# Designing an antibody Fv against a YabP/YqfC family sporulation protein

The target is a YabP/YqfC family sporulation protein from Eubacteriales.

Target sequence: MTQVHFYDQTCVHVDGYRQIVSFDTTQVLLRCKKNMLVIEGNALRIASFDEAEITVRGDIAAVRWKVEEAEKHA

Starting Fv, numbered sequentially along each chain: VH: EVQLVESGGGLMRPGGSLKLSCAASGFTFNKYAMSWVRQTPEKRLEWVAYIINGGAITYYADTEKGRFTISRDNAKNTLYLQLSSLKIEDTAMYYCVRVLDEFEFNLYWGQGTSVTVSS VL: DIKMTQSPSSMYASLGERVTFTCKASQDVDDSVSWFQQRPGKSPKTLIYRASNLEDGVPSRFSGSGSGQDYSLTISSLEYEDMGVYFCLQYDLQPYTFGGGTKLELK

A model of the two together, with the target as the first chain:
């Protein structure tokens, strides 16, 4: 089960993610069971992570589930 | 046409070091995660290391225990694997692999470079 | 680590036969399974991703199915070119792990 904890507008802690898919200063994308989680903001950085938990700091604007896409092939 | 061309393999003694390279072309290299996968003489496939598109985050198989380092140079479209403290068990064909970071997880495999460790 | 078990290690089949490969995960891997074909002397080639999706350019005689811990790859009518070793891979959790492979030989 994926749990998302907000600490004011500067920190998000996610428990139960599977993999970090991509990361830059405006977006962190996490693969979770059956879905993908998007953390959006500015000056984002990964403060810590392990196999199941991740802490993202910065100016947090939103956390949302990504709409599943039907095609993604190169 | 996507191309992944590995190089840098060779014959080494135990305890040695070697750096593998993978030249990528035919796609936008910095948009994709990359990996190294090896195939042992017994034909078993083993995932070795993984690096996300920007290079900031890496994952390694437990069997390497800090002996290997994956890196990438996105300006040169090149993936690297630094092998250190080589063991006989590291003998394998090493494949460069392009990895999609979405649910699809489609893999594109290079041609491989051979590493042999023997005393 | 998640163990992927493929058995048998080899099988024989005749042209035109239906062939099914199986792969069992040590835990639920959420359909995060891919299948690969390796012809003799060649690098692996992706056939199926996310349990059941056919890779572009792979013949429609290949199909994948399964869920949870149990996954399969089927060739509906075997062709000469299908000889080789077939591997499954789970990518649900690091470290990603492959099955031991099943060698397919033509009679």

All structures and effects on binding described here are computed predictions, not laboratory measurements.

## VH loops and CDR-L3 around target Gln19 to Val21

Q: What does the first step, VH Y59K with VL Q94E and Y96L, do?

A: It is predicted to be damaging, so the starting design stays. Neither version has a reliable placement on the target, so contacts cannot explain why.

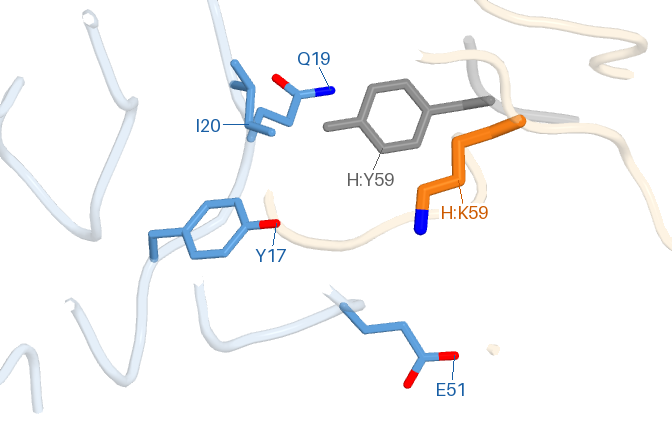
VH Y59K near target Tyr17, Gln19, Ile20 and Glu51, with the old side chain gray, the new one orange and target residues blue. Throughout, dashed lines are the polar contacts of just the one model drawn; the text counts only contacts that most of the models share.

Q: How does VH D101E fare alone?

A: This replacement is predicted to be advantageous and is carried forward. The Fv now takes a defined position, with VH Glu101 in CDR-H3 against target Val21. The charge is unchanged, so the extra methylene may supply useful reach.

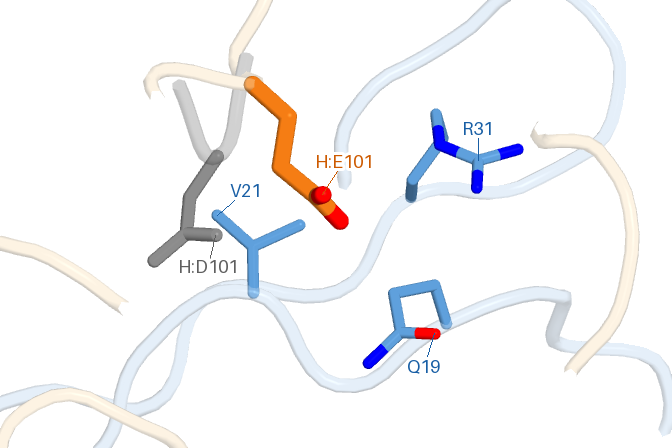
VH D101E beside target Gln19, Val21 and Arg31.

Q: What follows from VH I57N and E104L with VL Y96T?

A: The step is predicted to be severely damaging, and the placement becomes uncertain. Previously, VH Ile57 lies against target Ile20 and Phe49, VL Tyr96 hydrogen-bonds to target Gln19 and Arg31, and VH Glu104 has no stable contact. Polar asparagine may suit that hydrophobic patch poorly, though its effect is not isolated.

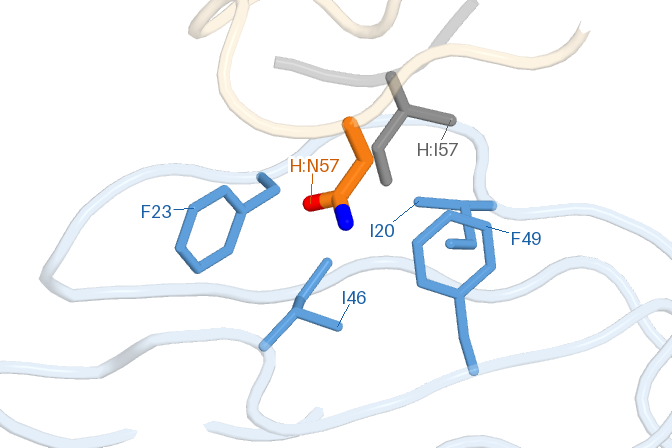
VH I57N among target Ile20, Phe23, Ile46 and Phe49.

Q: What is the effect of VH Y59S?

A: It is predicted to be severely damaging, leaving no dependable binding position. VH Tyr59 only grazes target Gln19, Ile20 and Phe49, which hardly explains so large a loss. Its ring may instead support the neighboring loops.

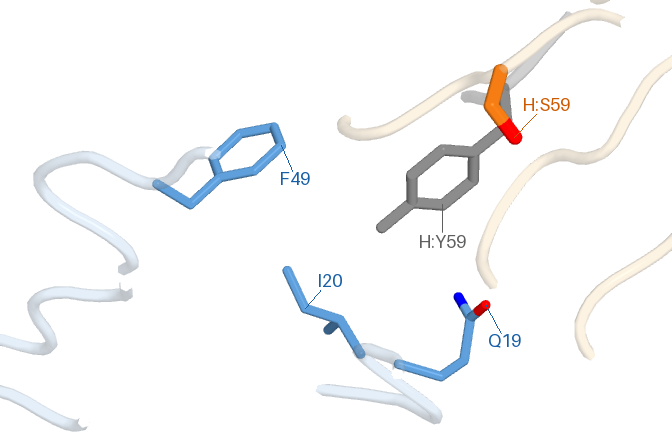
VH Y59S near target Gln19, Ile20 and Phe49.

Q: And VL Y96S?

A: Serine here is predicted to be damaging. The hydrogen bonds to target Gln19 and Arg31 disappear, probably because its hydroxyl cannot reach as far. The Fv shifts, gaining contacts elsewhere but parting VH Glu102 from target Leu29.

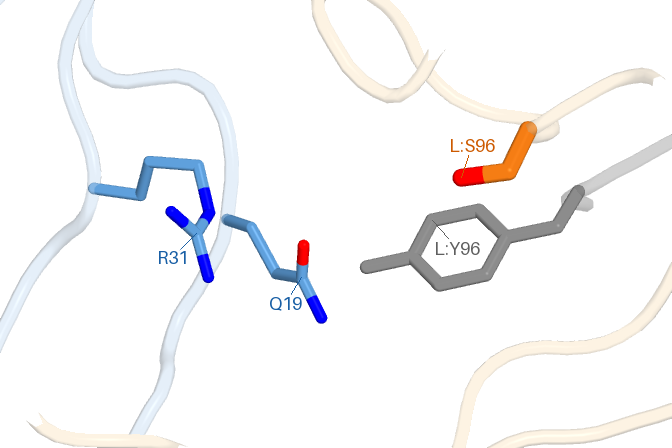
VL Y96S beside target Gln19 and Arg31.

Q: How do VH E101F, VL S32N and VL Q94F perform together?

A: They are predicted to be damaging, with no reliable placement. They replace VH Glu101 on target Val21, VL Ser32 at the edge of target Arg31, and VL Gln94, which hydrogen-bonds to target Gln19. Phenylalanine's side chain cannot make that bond, one possible cause among several.

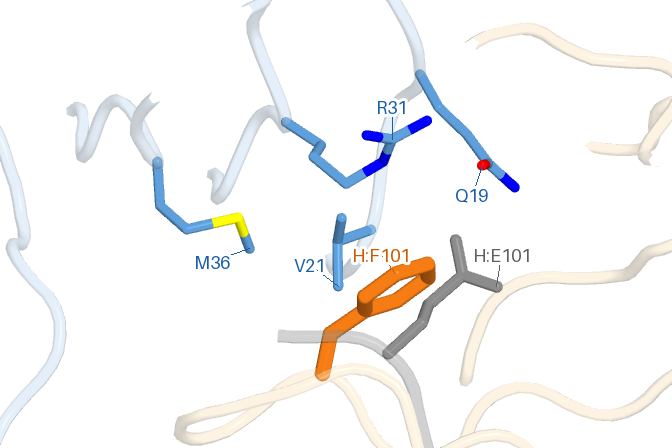
VH E101F near target Gln19, Val21, Arg31 and Met36.

Q: What about VH Y59W and E104S with VL D56E?

A: The combination is predicted to be damaging. VH Trp59 loses tyrosine's light contacts, VH Ser104 merely brushes target His73, and VL position 56 stays unengaged. New contacts, including VH Tyr50 with target Gln19 and Ile20, apparently do not compensate.

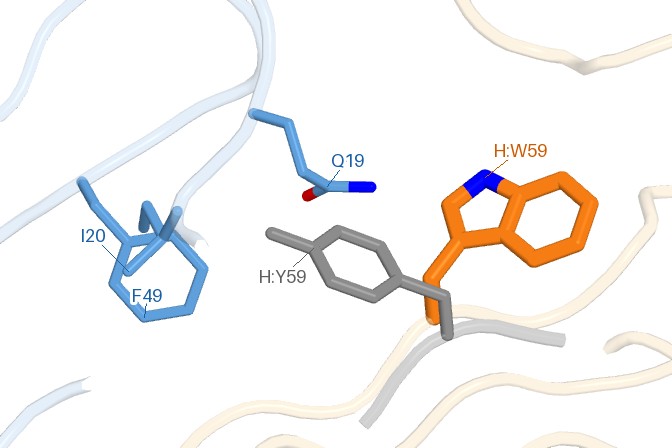
VH Y59W near target Gln19, Ile20 and Phe49.

Q: What does VL Q94E do by itself?

A: It is predicted to be severely damaging, and the Fv loses its defined position. Glutamate has glutamine's shape but is charged and lacks its hydrogen-bond donor, suggesting that the link to target Gln19 depends on the neutral amide.

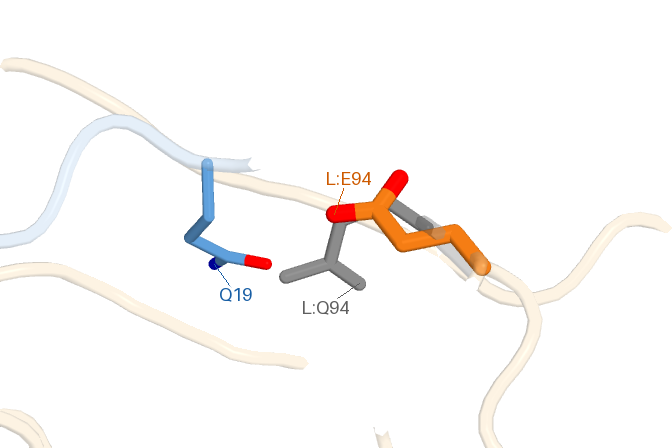
VL Q94E beside target Gln19.

## CDR-L2 and CDR-H3 near the target's C-terminal stretch

Q: How does VL D56I compare with the best design so far?

A: It is predicted to be tolerated, with essentially no change, and is not kept. Neither side chain holds a contact with the target, which probably explains the indifference.

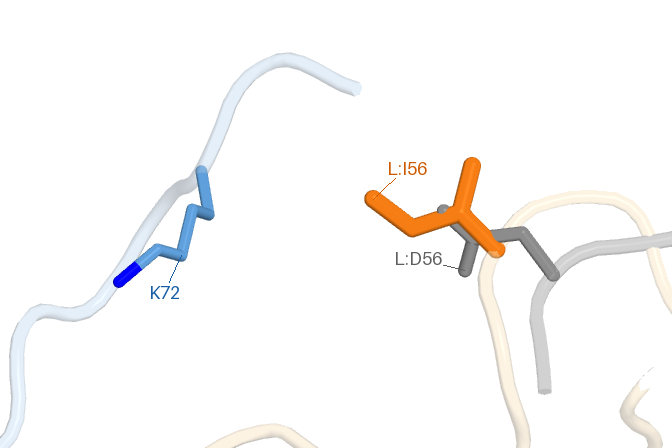
VL D56I shown with target Lys72.

Q: What comes of VH Y59L and F103Y with VL R50V?

A: This step is predicted to be damaging. VL Val50 forfeits arginine's salt bridge to target Glu68. VH Tyr103 hydrogen-bonds to the backbone of target Val67 and reaches Glu71 but leaves Met36, while VH Leu59 makes only faint contact. The lost charge pair and hydrophobic packing may outweigh the gains.

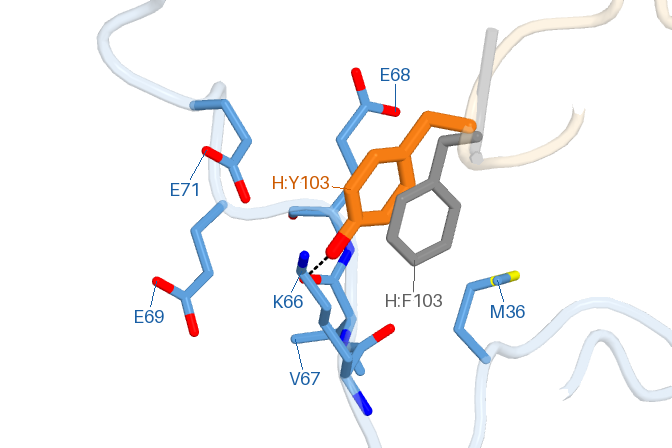
VH F103Y among target Met36, Lys66, Val67, Glu68, Glu69 and Glu71.

## VL loops at target Arg31 and CDR-H2 at target Phe23

Q: What happens with VL Y91I?

A: The replacement is predicted to be damaging. Its backbone hydrogen bond to target Arg31 survives, but VL Tyr96 loses its own bond to that arginine. A flat ring may organize CDR-L3 better than a branched side chain.

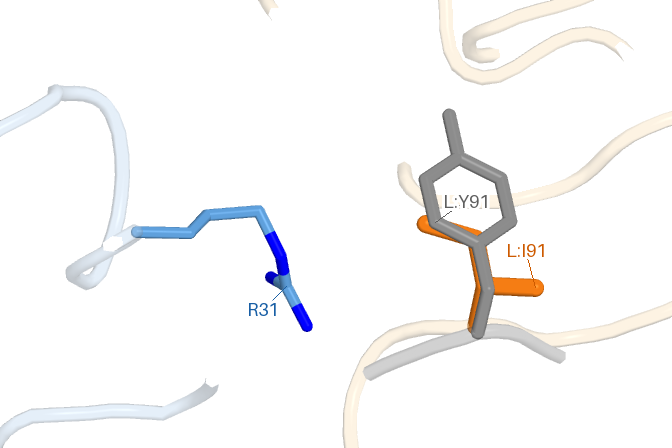
VL Y91I beside target Arg31.

Q: How do VH N53E and E104D fare with VL D92Y?

A: Together they are predicted to be severely damaging, with no trustworthy placement. Tyrosine cannot reproduce VL Asp92's salt bridges to target Arg18 and Arg31. The step also removes VH Asn53, which rests on target Ser22 and hydrogen-bonds to the backbone of Phe23. Either loss could matter.

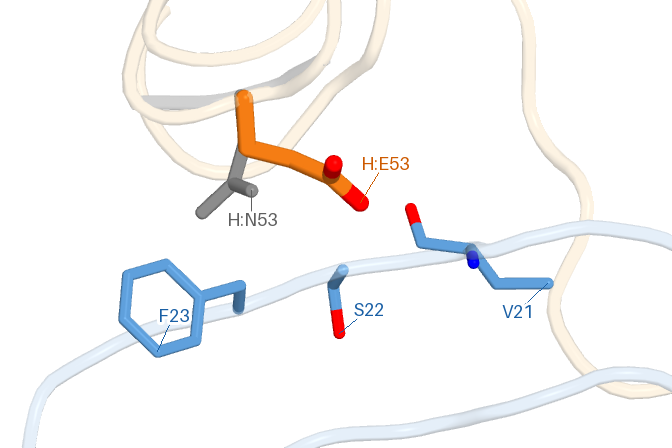
VH N53E, overlaid on the earlier design's pose, near target Val21, Ser22 and Phe23.

Q: What does VL D92W do alone?

A: Tryptophan is predicted to be damaging. It lies against target Arg18 and Lys33, but the salt bridges and backbone bond to Arg31 vanish, as does VL Gln94's bond to target Gln19. This basic patch seems to prefer negative charge to bulk.

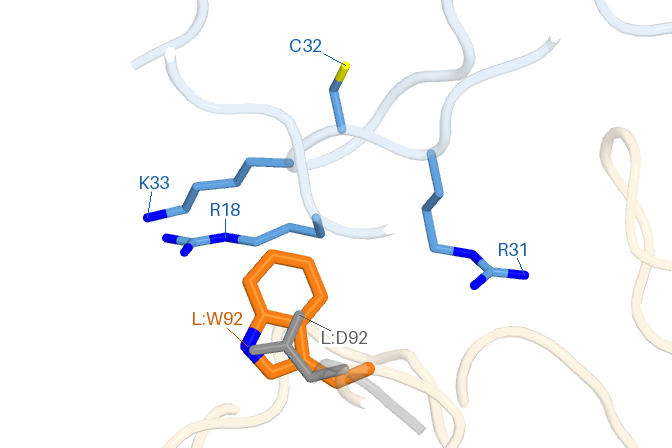
VL D92W near target Arg18, Arg31, Cys32 and Lys33.

Q: What results from VH G54S and A56V with VL S32Q?

A: The step is predicted to be advantageous, and all three replacements join the best design so far. VH positions 54 and 56, previously unengaged, now meet target Phe23, while VL Gln32 settles against target Arg31, which serine only skims. Modestly larger side chains plausibly fill gaps, though none can be credited alone.

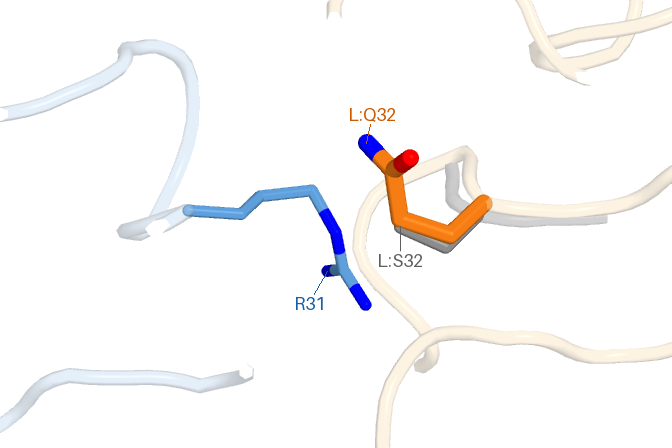
VL S32Q beside target Arg31.

## CDR-H3 around target Lys66

Q: What about VH N53E and E102G with VL R50F?

A: These replacements are predicted to be damaging. VH Gly102 gives up packing on target Leu29 and a salt bridge to Lys66. VL Phe50 trades the bridge to target Glu68 for contact with Ala70, and VH Glu53 loses the backbone bond to target Phe23. The missing polar partnerships are a likely cause.

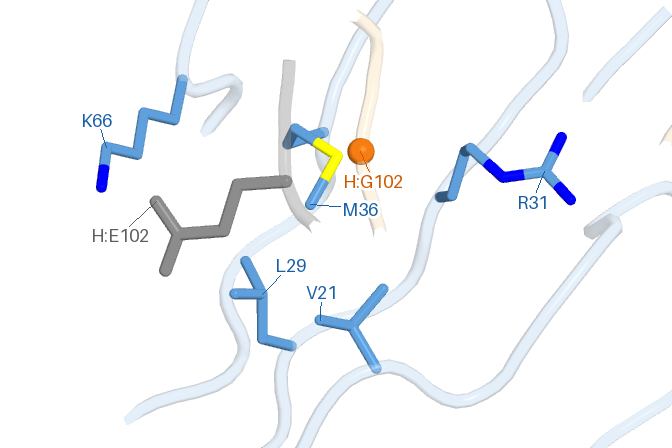
VH E102G among target Val21, Leu29, Arg31, Met36 and Lys66.

Q: How does VH F103L perform with VL Y49R and Y96W?

A: The set is predicted to be severely damaging. VH Phe103 covers target Met36, Lys66, Val67 and Glu68, whereas leucine scarcely reaches Lys66, and VH Glu102's salt bridge also breaks. VL Trp96 loses the bond to target Gln19, and VL framework Arg49 loses a faint contact with target His73. Removing the phenyl ring plausibly contributes.

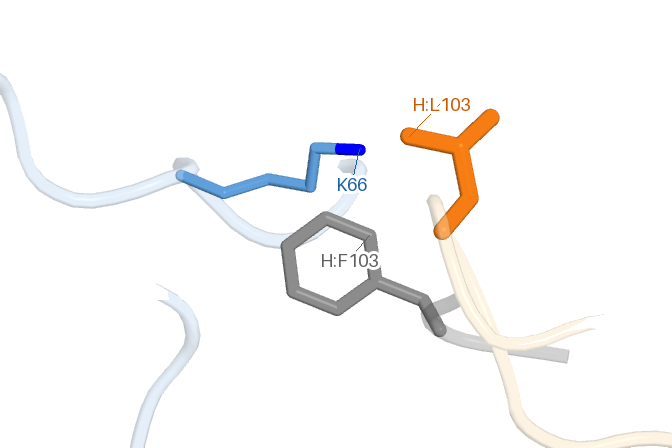
VH F103L near target Lys66, with the old binder overlaid on the new pose.

## CDR-H2 at target Ile20 and Phe49

Q: What do VH I57A, VL E55Q and VL Y91H do together?

A: They are predicted to be advantageous and are kept. VH Ala57 retains target Phe49 but releases Ile20 and Ile46, while VH Ile52 now meets target Ile20, perhaps using the freed space. VL His91 keeps a ring and the backbone bond to target Arg31, and VL position 55 remains unengaged. Their separate contributions are unknown.

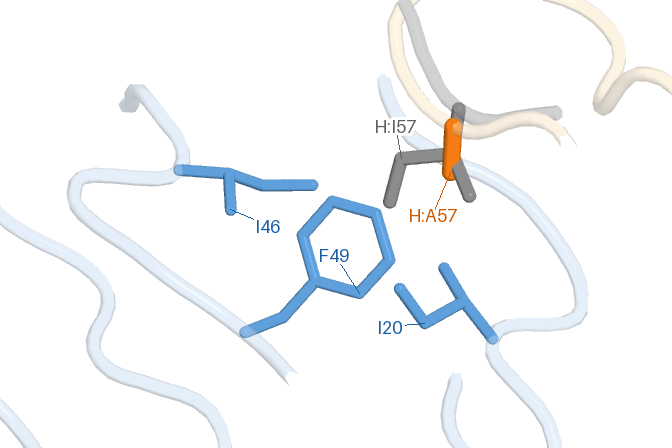
VH I57A near target Ile20, Ile46 and Phe49.

## The whole interface

The best design overall carries VH G54S, A56V, I57A and D101E with VL S32Q, E55Q and Y91H. It is predicted to be far better than the start, with moderate confidence in its interface.

Final sequence: VH: EVQLVESGGGLMRPGGSLKLSCAASGFTFNKYAMSWVRQTPEKRLEWVAYIINSGVATYYADTEKGRFTISRDNAKNTLYLQLSSLKIEDTAMYYCVRVLEEFEFNLYWGQGTSVTVSS VL: DIKMTQSPSSMYASLGERVTFTCKASQDVDDQVSWFQQRPGKSPKTLIYRASNLQDGVPSRFSGSGSGQDYSLTISSLEYEDMGVYFCLQHDLQPYTFGGGTKLELK

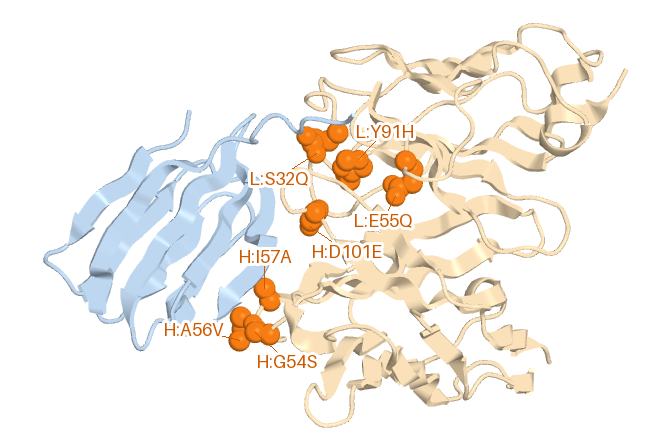
The final complex, with the target pale blue, the binder pale orange and side chains that differ from the start as orange spheres.

The predictions favor complementary charges: VL Asp92 at target Arg18 and Arg31, VL Asp30 at target Lys34, VH Glu102 at target Lys66, and VL Arg50 at target Glu68. They also favor neutral hydrogen-bonding partners, VL Gln94 and Tyr96, for target Gln19.

For packing, they favor VH Phe103 across target Met36 and Lys66 to Glu68, VL Gln32 on target Arg31, and compact VH Asn53, Ser54, Val56 and Ala57 along target Ser22, Phe23 and Phe49, although this evidence comes from combined replacements. Single replacements support glutamate over aspartate at VH 101 and tyrosine over serine at VH 59, and a ring appears preferable at VL 91.

The clearest things to avoid, by these predictions, are shrinking VH Tyr59 or VL Tyr96 to serine, making VL 94 acidic, and trading VL Asp92's charge for aromatic bulk.